# A nanobody against a bacterial exonuclease domain

The target is an exonuclease domain-containing protein from bacteria, and the sequence shown may be only one domain of it.

Target sequence: MRQIVLDTETTGLEADQGHRIIEIGCLELKDRRQTGHNFWHYLNPDREIDAGAIAVHGLTNEFLADKPRFSMLAKELWDYLAGA

The site is built on strands carrying target residues V5 to E9, E23 to L27, and N38 to Y42. They place hydrophobic side chains (V5, L27, W40) beside acidic ones (D7, E9, E23). Q34 lies in a loop, and a mix of helix and loop runs from I54 to F63. The binder is a nanobody with three binding loops, CDR1 to CDR3.

Starting nanobody: QVQLVESGGGPVEAGGSLRLSCAASGRTSSIRVMAWFRQAPGKEREFLSVLNLYTGTTSIADSVKGRFTMSRDPAKITVYLQMNGLKPEDTAVYYCAAARGTLSLLRRYDGAYDDWGQGTQVTVSS

Numbering is sequential along each chain and follows no antibody scheme. All structures here are computed, and their consequences for binding are predictions that no experiment has checked. Every mutation is in the binder, and each variant is compared with the parent sequence, the best design up to that point.

## CDR3 on the central strands

The variant R32→L/L103→K is predicted to bind far worse than the starting design. In the parent, R32 of CDR1 hydrogen-bonds to the backbone of target G58, while L103 of CDR3 nestles among target D7, T8, E9, E23, I24, G25 and W40. Lysine might seem suited to so acidic a neighborhood, but the variant cannot be placed reliably on the target. Lost leucine packing and the lost arginine bond are both plausible causes.

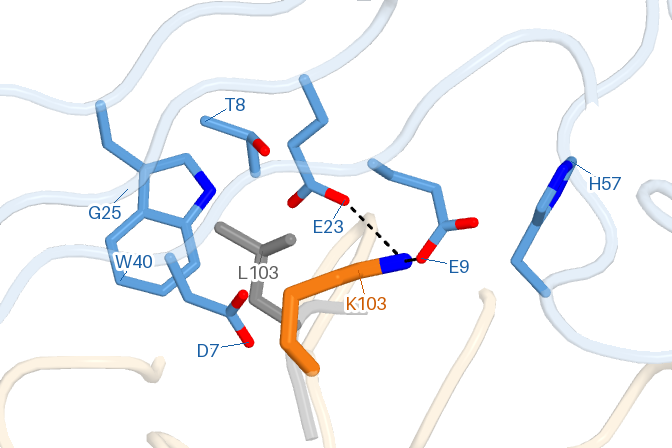
L103→K near target D7, E9, E23 and W40, with the old side chain in gray, the new one in orange and target residues in blue. Throughout, dashed lines are the polar contacts of just the one model drawn; the text goes by what most predictions agree on, which may be fewer bonds.

Y54→N/L103→F also comes out behind in the prediction, again with no dependable binding geometry. Y54 of CDR2 only grazes target G58, so suspicion falls on position 103, where a rigid ring may not fit the space that leucine fills. The two mutations are not tested apart.

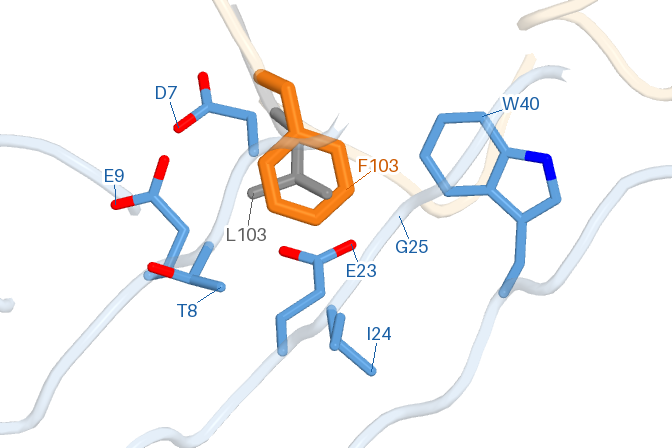
L103→F among target D7, E9, E23, I24 and W40.

With Y54→I/L105→F, predicted binding is about the same. I54 rests against target G58, and F105 keeps leucine's packing and backbone hydrogen bond with target D7 while also reaching V5. Binder N52 gains a bond to the backbone of target H57 as binder R32 loses its own to G58. These changes may offset one another, and the parent is retained.

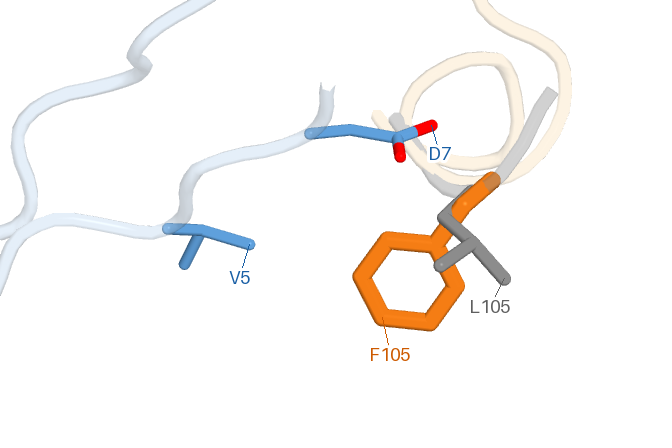
L105→F beside target V5 and D7.

## The flanks of CDR3

D110→L is predicted to strengthen binding and becomes the parent sequence. Aspartate hydrogen-bonds to target Q34, and leucine does so through its backbone, so the link needs no carboxylate. The contacts alone do not explain the gain. One possibility is that shedding a negative charge helps the loop approach an acidic site.

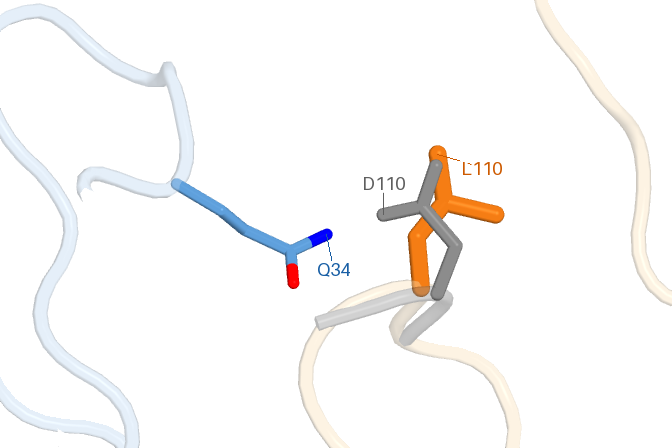
D110→L next to target Q34.

A99→S/G101→M/L105→Y comes out ahead in the prediction, and all three mutations are carried forward. Position 99 has no lasting contact with the target in either form. M101 leans on target W40, which glycine only brushed, and Y105 adds target V5 while preserving the contacts with D7. Binder R100 now meets W40 and binder T102 meets L59, although binder L103 and L106 withdraw from W40 and L103 also leaves I24. The added nonpolar contact may help, but no single mutation can be credited.

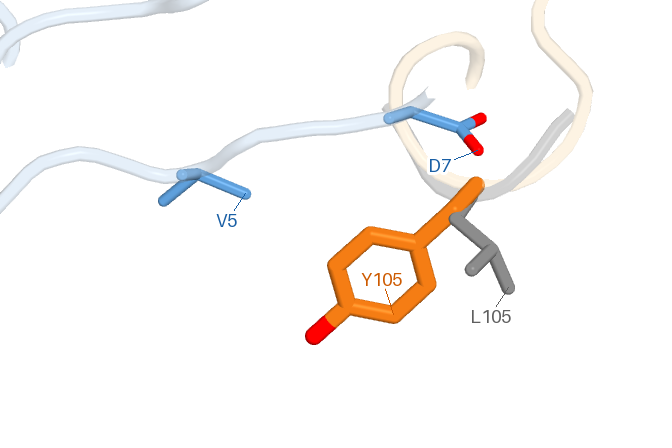
L105→Y beside target V5 and D7.

R100→P leaves predicted binding essentially unchanged and is not adopted. Proline, like arginine, lies against target W40 and makes a backbone hydrogen bond to Y42. Since proline has no amide hydrogen to donate, the bond presumably uses its carbonyl, and the arginine's charge appears dispensable.

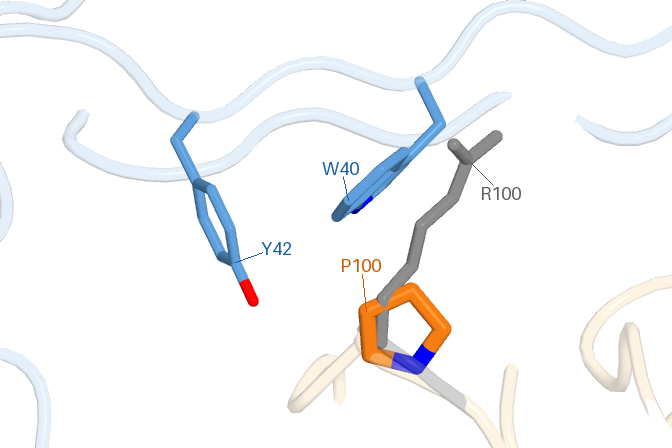
R100→P with target W40 and Y42.

## CDR1 and the hydrophobic patch under CDR3

On its own, R32→T is predicted to weaken binding. In this parent the arginine bonds to the backbone of target G58 and lies against F63, whereas threonine merely skims Y42. Binder Y54 gains contact with target G58 and L59, but binder T55 loses H57. The position seems to need arginine's length and its hydrogen-bond donors at the tip.

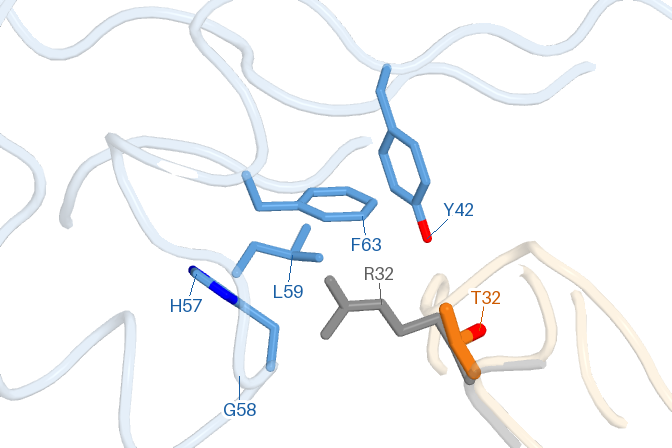
R32→T near target Y42, G58, L59 and F63.

The pair M101→G/A112→V is predicted to bind worse. Glycine gives up methionine's packing on target W40, and binder R100 loses that contact too. Valine engages target L27 and W40 more fully than alanine, which hardly reaches L27, and binder L103 regains I24 and W40. The contacts do not settle the cause: the loss of methionine may matter, or a β-branched residue at 112 may strain the loop.

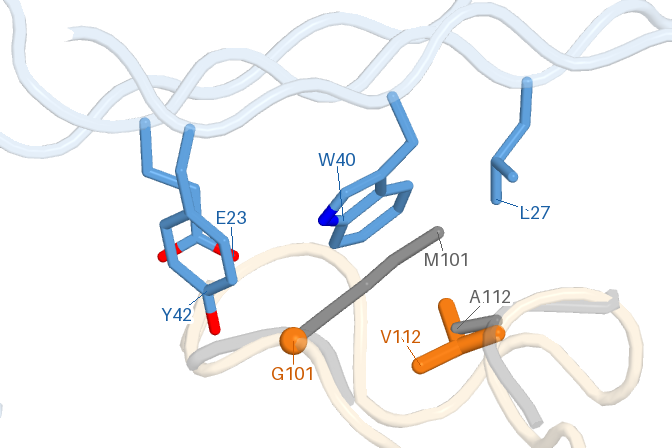
M101→G/A112→V with target E23, L27, W40 and Y42.

R32→L/T57→S/Y109→E falls far behind in the prediction. L32 loses the arginine's hold on target G58 and F63. E109 hydrogen-bonds to target Q34 and still touches L27, but it abandons V5 and puts a charge where an aromatic ring covered nonpolar surface. Binder position 57 scarcely meets target V56 as either threonine or serine, so the other two mutations are the likelier causes.

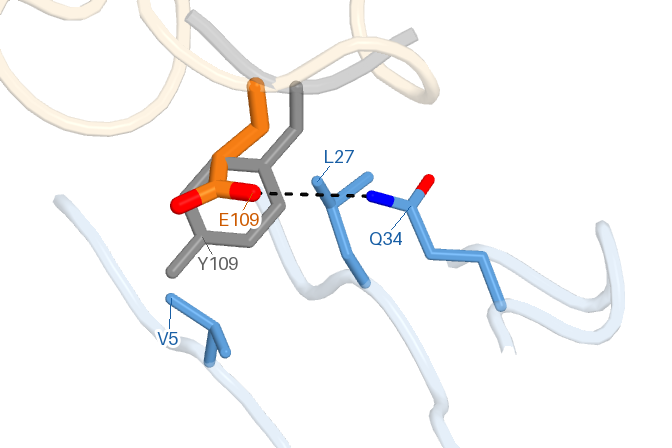
Y109→E beside target V5, L27 and Q34.

L103→Y/L110→N/G111→Y is predicted to weaken binding severely, and no trustworthy complex emerges. In the parent, L103 sits against target D7, T8, E9 and E23, L110 is only lightly in touch with Q34, and the backbone of G111 bonds to Q34 and N38. A tyrosine at either 103 or 111 could crowd these close approaches, though the combination hides which mutation matters.

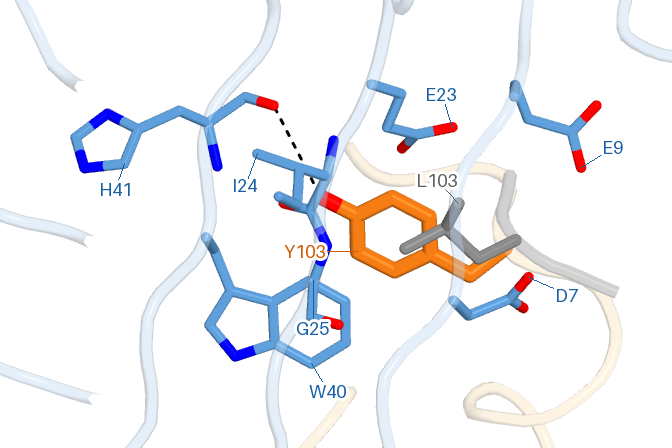
L103→Y among target D7, E9, E23, I24 and W40.

The prediction likewise puts R32→V/N52→L/L106→W far behind, without a credible placement on the target. The side chains that bond to the backbone of target G58 and H57 both become hydrocarbons. Tryptophan also replaces a leucine fitted against target V5, D7, G25 and L27, where it may be too large. Any of the three could contribute.

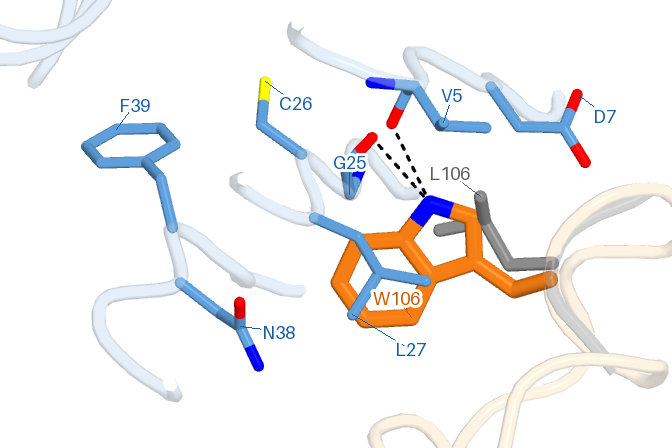
L106→W near target V5, D7, G25 and L27.

Y109→F is predicted to bind about as well as the parent, which stays in place. Both rings cover target V5, L27 and Q34. This suggests that the ring does the work and the hydroxyl adds little.

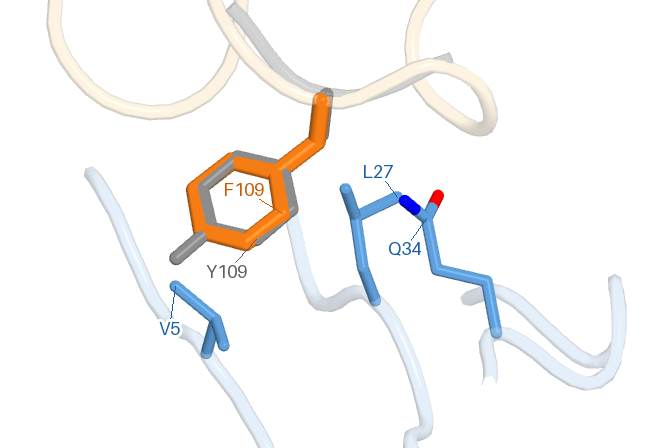
Y109→F against target V5, L27 and Q34.

## CDR2 and the edges of the site

N52→D/T57→L is predicted to bind far worse. Binder N52 hydrogen-bonds to the backbone of target H57, while D52 holds no stable contact, and L57 loses even threonine's faint touch on target V56. Binder R32 shifts from G58 to target V56 and H57, binder T55 leaves H57, and binder G111 loses its bond to N38. An asparagine amide can donate to a backbone carbonyl and a carboxylate cannot, which may explain the disruption, although the leucine could share the blame.

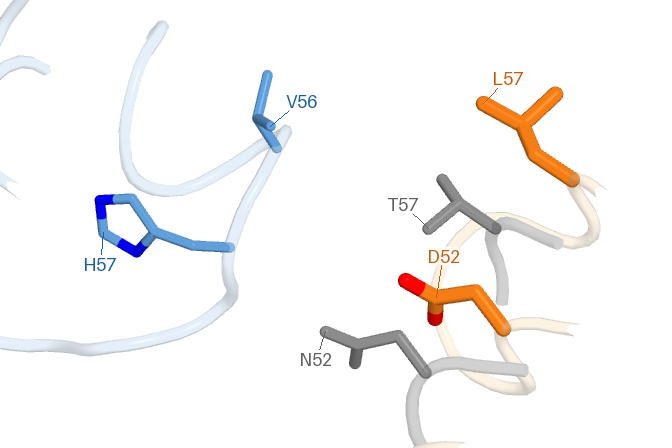
N52→D/T57→L near target V56 and H57.

T55→S/G111→L comes out behind in the prediction. Serine trades threonine's packing on target A55 and H57 for a hydrogen bond to the backbone of V56. L111 keeps both backbone bonds to target Q34 and N38 and adds packing on Q34. The cost may therefore lie in the missing threonine methyl group, or in a loop conformation that glycine adopts more easily.

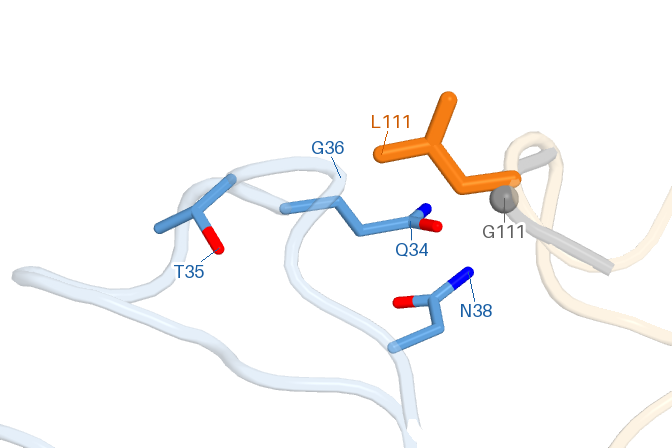
G111→L beside target Q34, T35, G36 and N38.

## CDR3 at the acidic cluster

Y105→K has no clear effect on predicted binding, and tyrosine is kept. Lysine loses target V5 but retains the packing and backbone bond at D7, without forming a salt bridge. Leucine, phenylalanine, tyrosine and lysine all make that bond, so the main chain seems to matter most here.

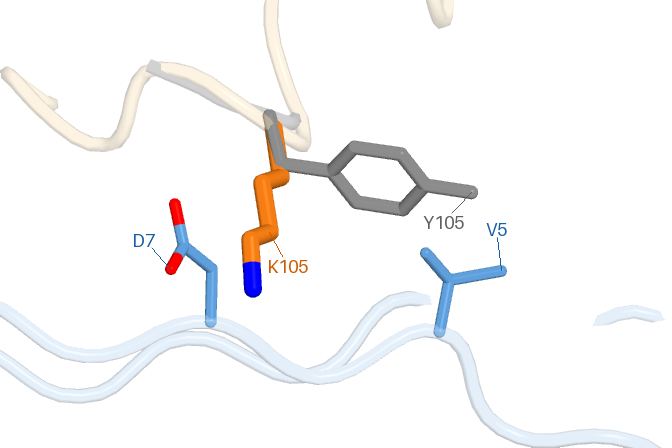
Y105→K beside target V5 and D7.

M101→G/S104→R is predicted to bind better and becomes the parent sequence. R104 keeps serine's backbone bond to target D7, adds a salt bridge to E9 and lies along V56. Methionine's contact with target W40 goes, as do those of binder R100 with W40 and binder Y105 with V5. In exchange, binder L103 recovers I24 and W40, and binder L106 reaches L6. Because M101→G also appears in a variant that falls behind, the arginine is the likelier source of the gain, though it is not tested alone.

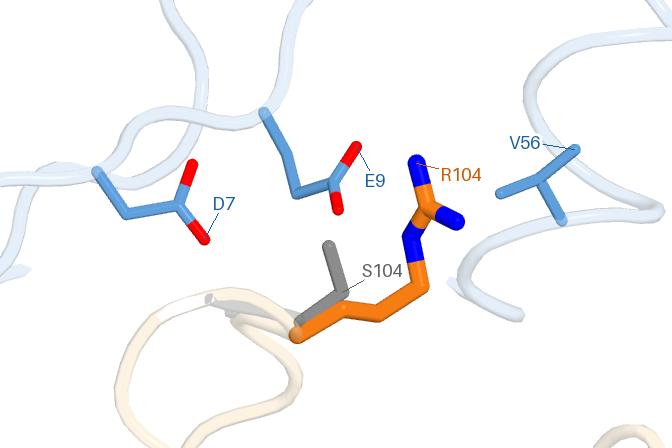
S104→R with target D7, E9 and V56.

S29→D/R100→P comes out level in the prediction and is not carried forward. Position 29 of CDR1 makes no persistent contact with either side chain, and proline again preserves the backbone bond to target Y42. Charge at these positions seems to matter little.

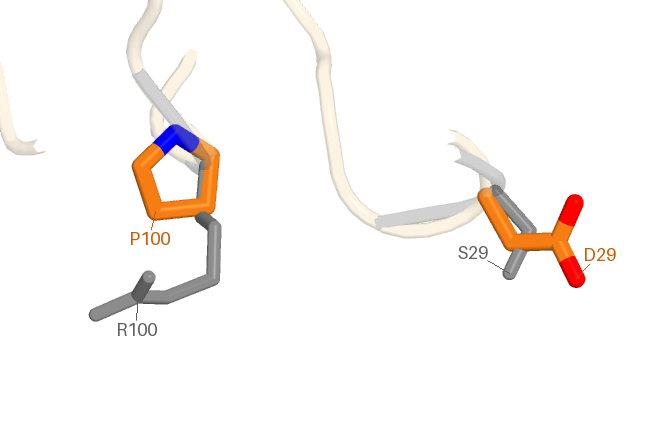
R100→P/S29→D, with no target residue close enough to be drawn.

A112→F makes little difference to predicted binding, so alanine remains. Alanine touches target W40, whereas the larger ring only grazes L27. Binder R100, Y105 and L106 gain contacts with target W40, V5 and D7 respectively, while binder L103 loses E9, I24 and G25. The extra bulk appears to redistribute contacts without net benefit.

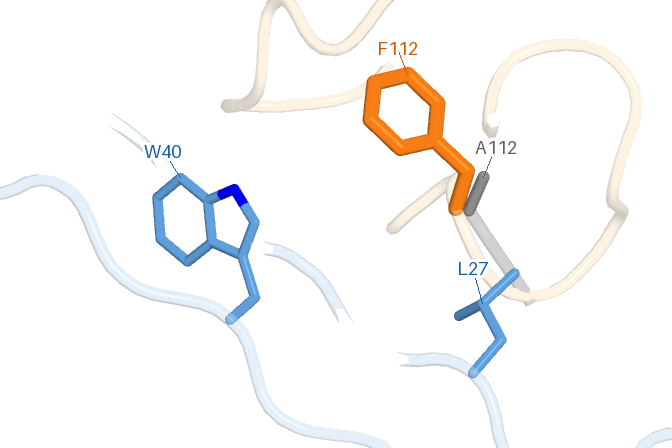
A112→F near target L27 and W40.

## The interface as a whole

The best design carries A99→S/S104→R/L105→Y/D110→L, with position 101 back at its original glycine. It is predicted to bind far better than the starting nanobody, and confidence in its modeled interface is moderate.

Final nanobody: QVQLVESGGGPVEAGGSLRLSCAASGRTSSIRVMAWFRQAPGKEREFLSVLNLYTGTTSIADSVKGRFTMSRDPAKITVYLQMNGLKPEDTAVYYCAASRGTLRYLRRYLGAYDDWGQGTQVTVSS

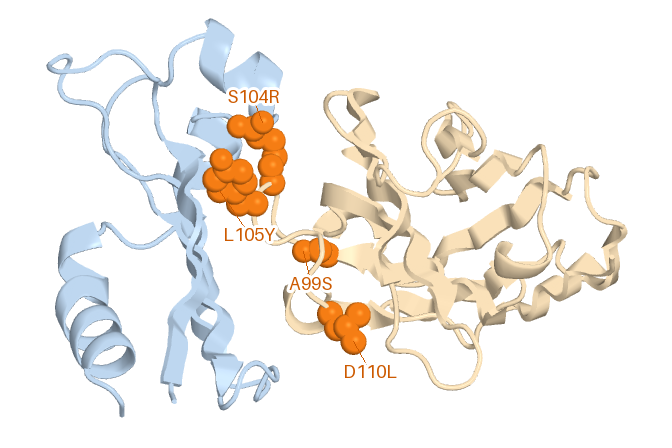
The final complex, with the target in pale blue, the binder in pale orange and side chains that differ from the start as orange spheres.

The predictions favor a CDR3 that lays compact hydrophobic side chains across the target's strands: leucines at 103 and 106, and an aromatic ring at 109 over target V5 and L27. They favor arginine at 104, within reach of target E9, and leucine over aspartate at 110. Binder T102 bonds to target E23, while the backbone at 100, 104, 105 and 111 secures target Y42, D7, Q34 and N38. Side chains at 100 and 105 can vary, and added bulk at 112 brings no predicted gain.

Along target H57 to F63, the predictions favor a long arginine at binder position 32 and, less certainly, asparagine at 52 and threonine at 55. They argue against shortening R32. On the evidence of combined mutations only, they also discourage lysine or aromatic rings at 103, tryptophan at 106, acidic residues at 52 or 109, and large replacements for G111.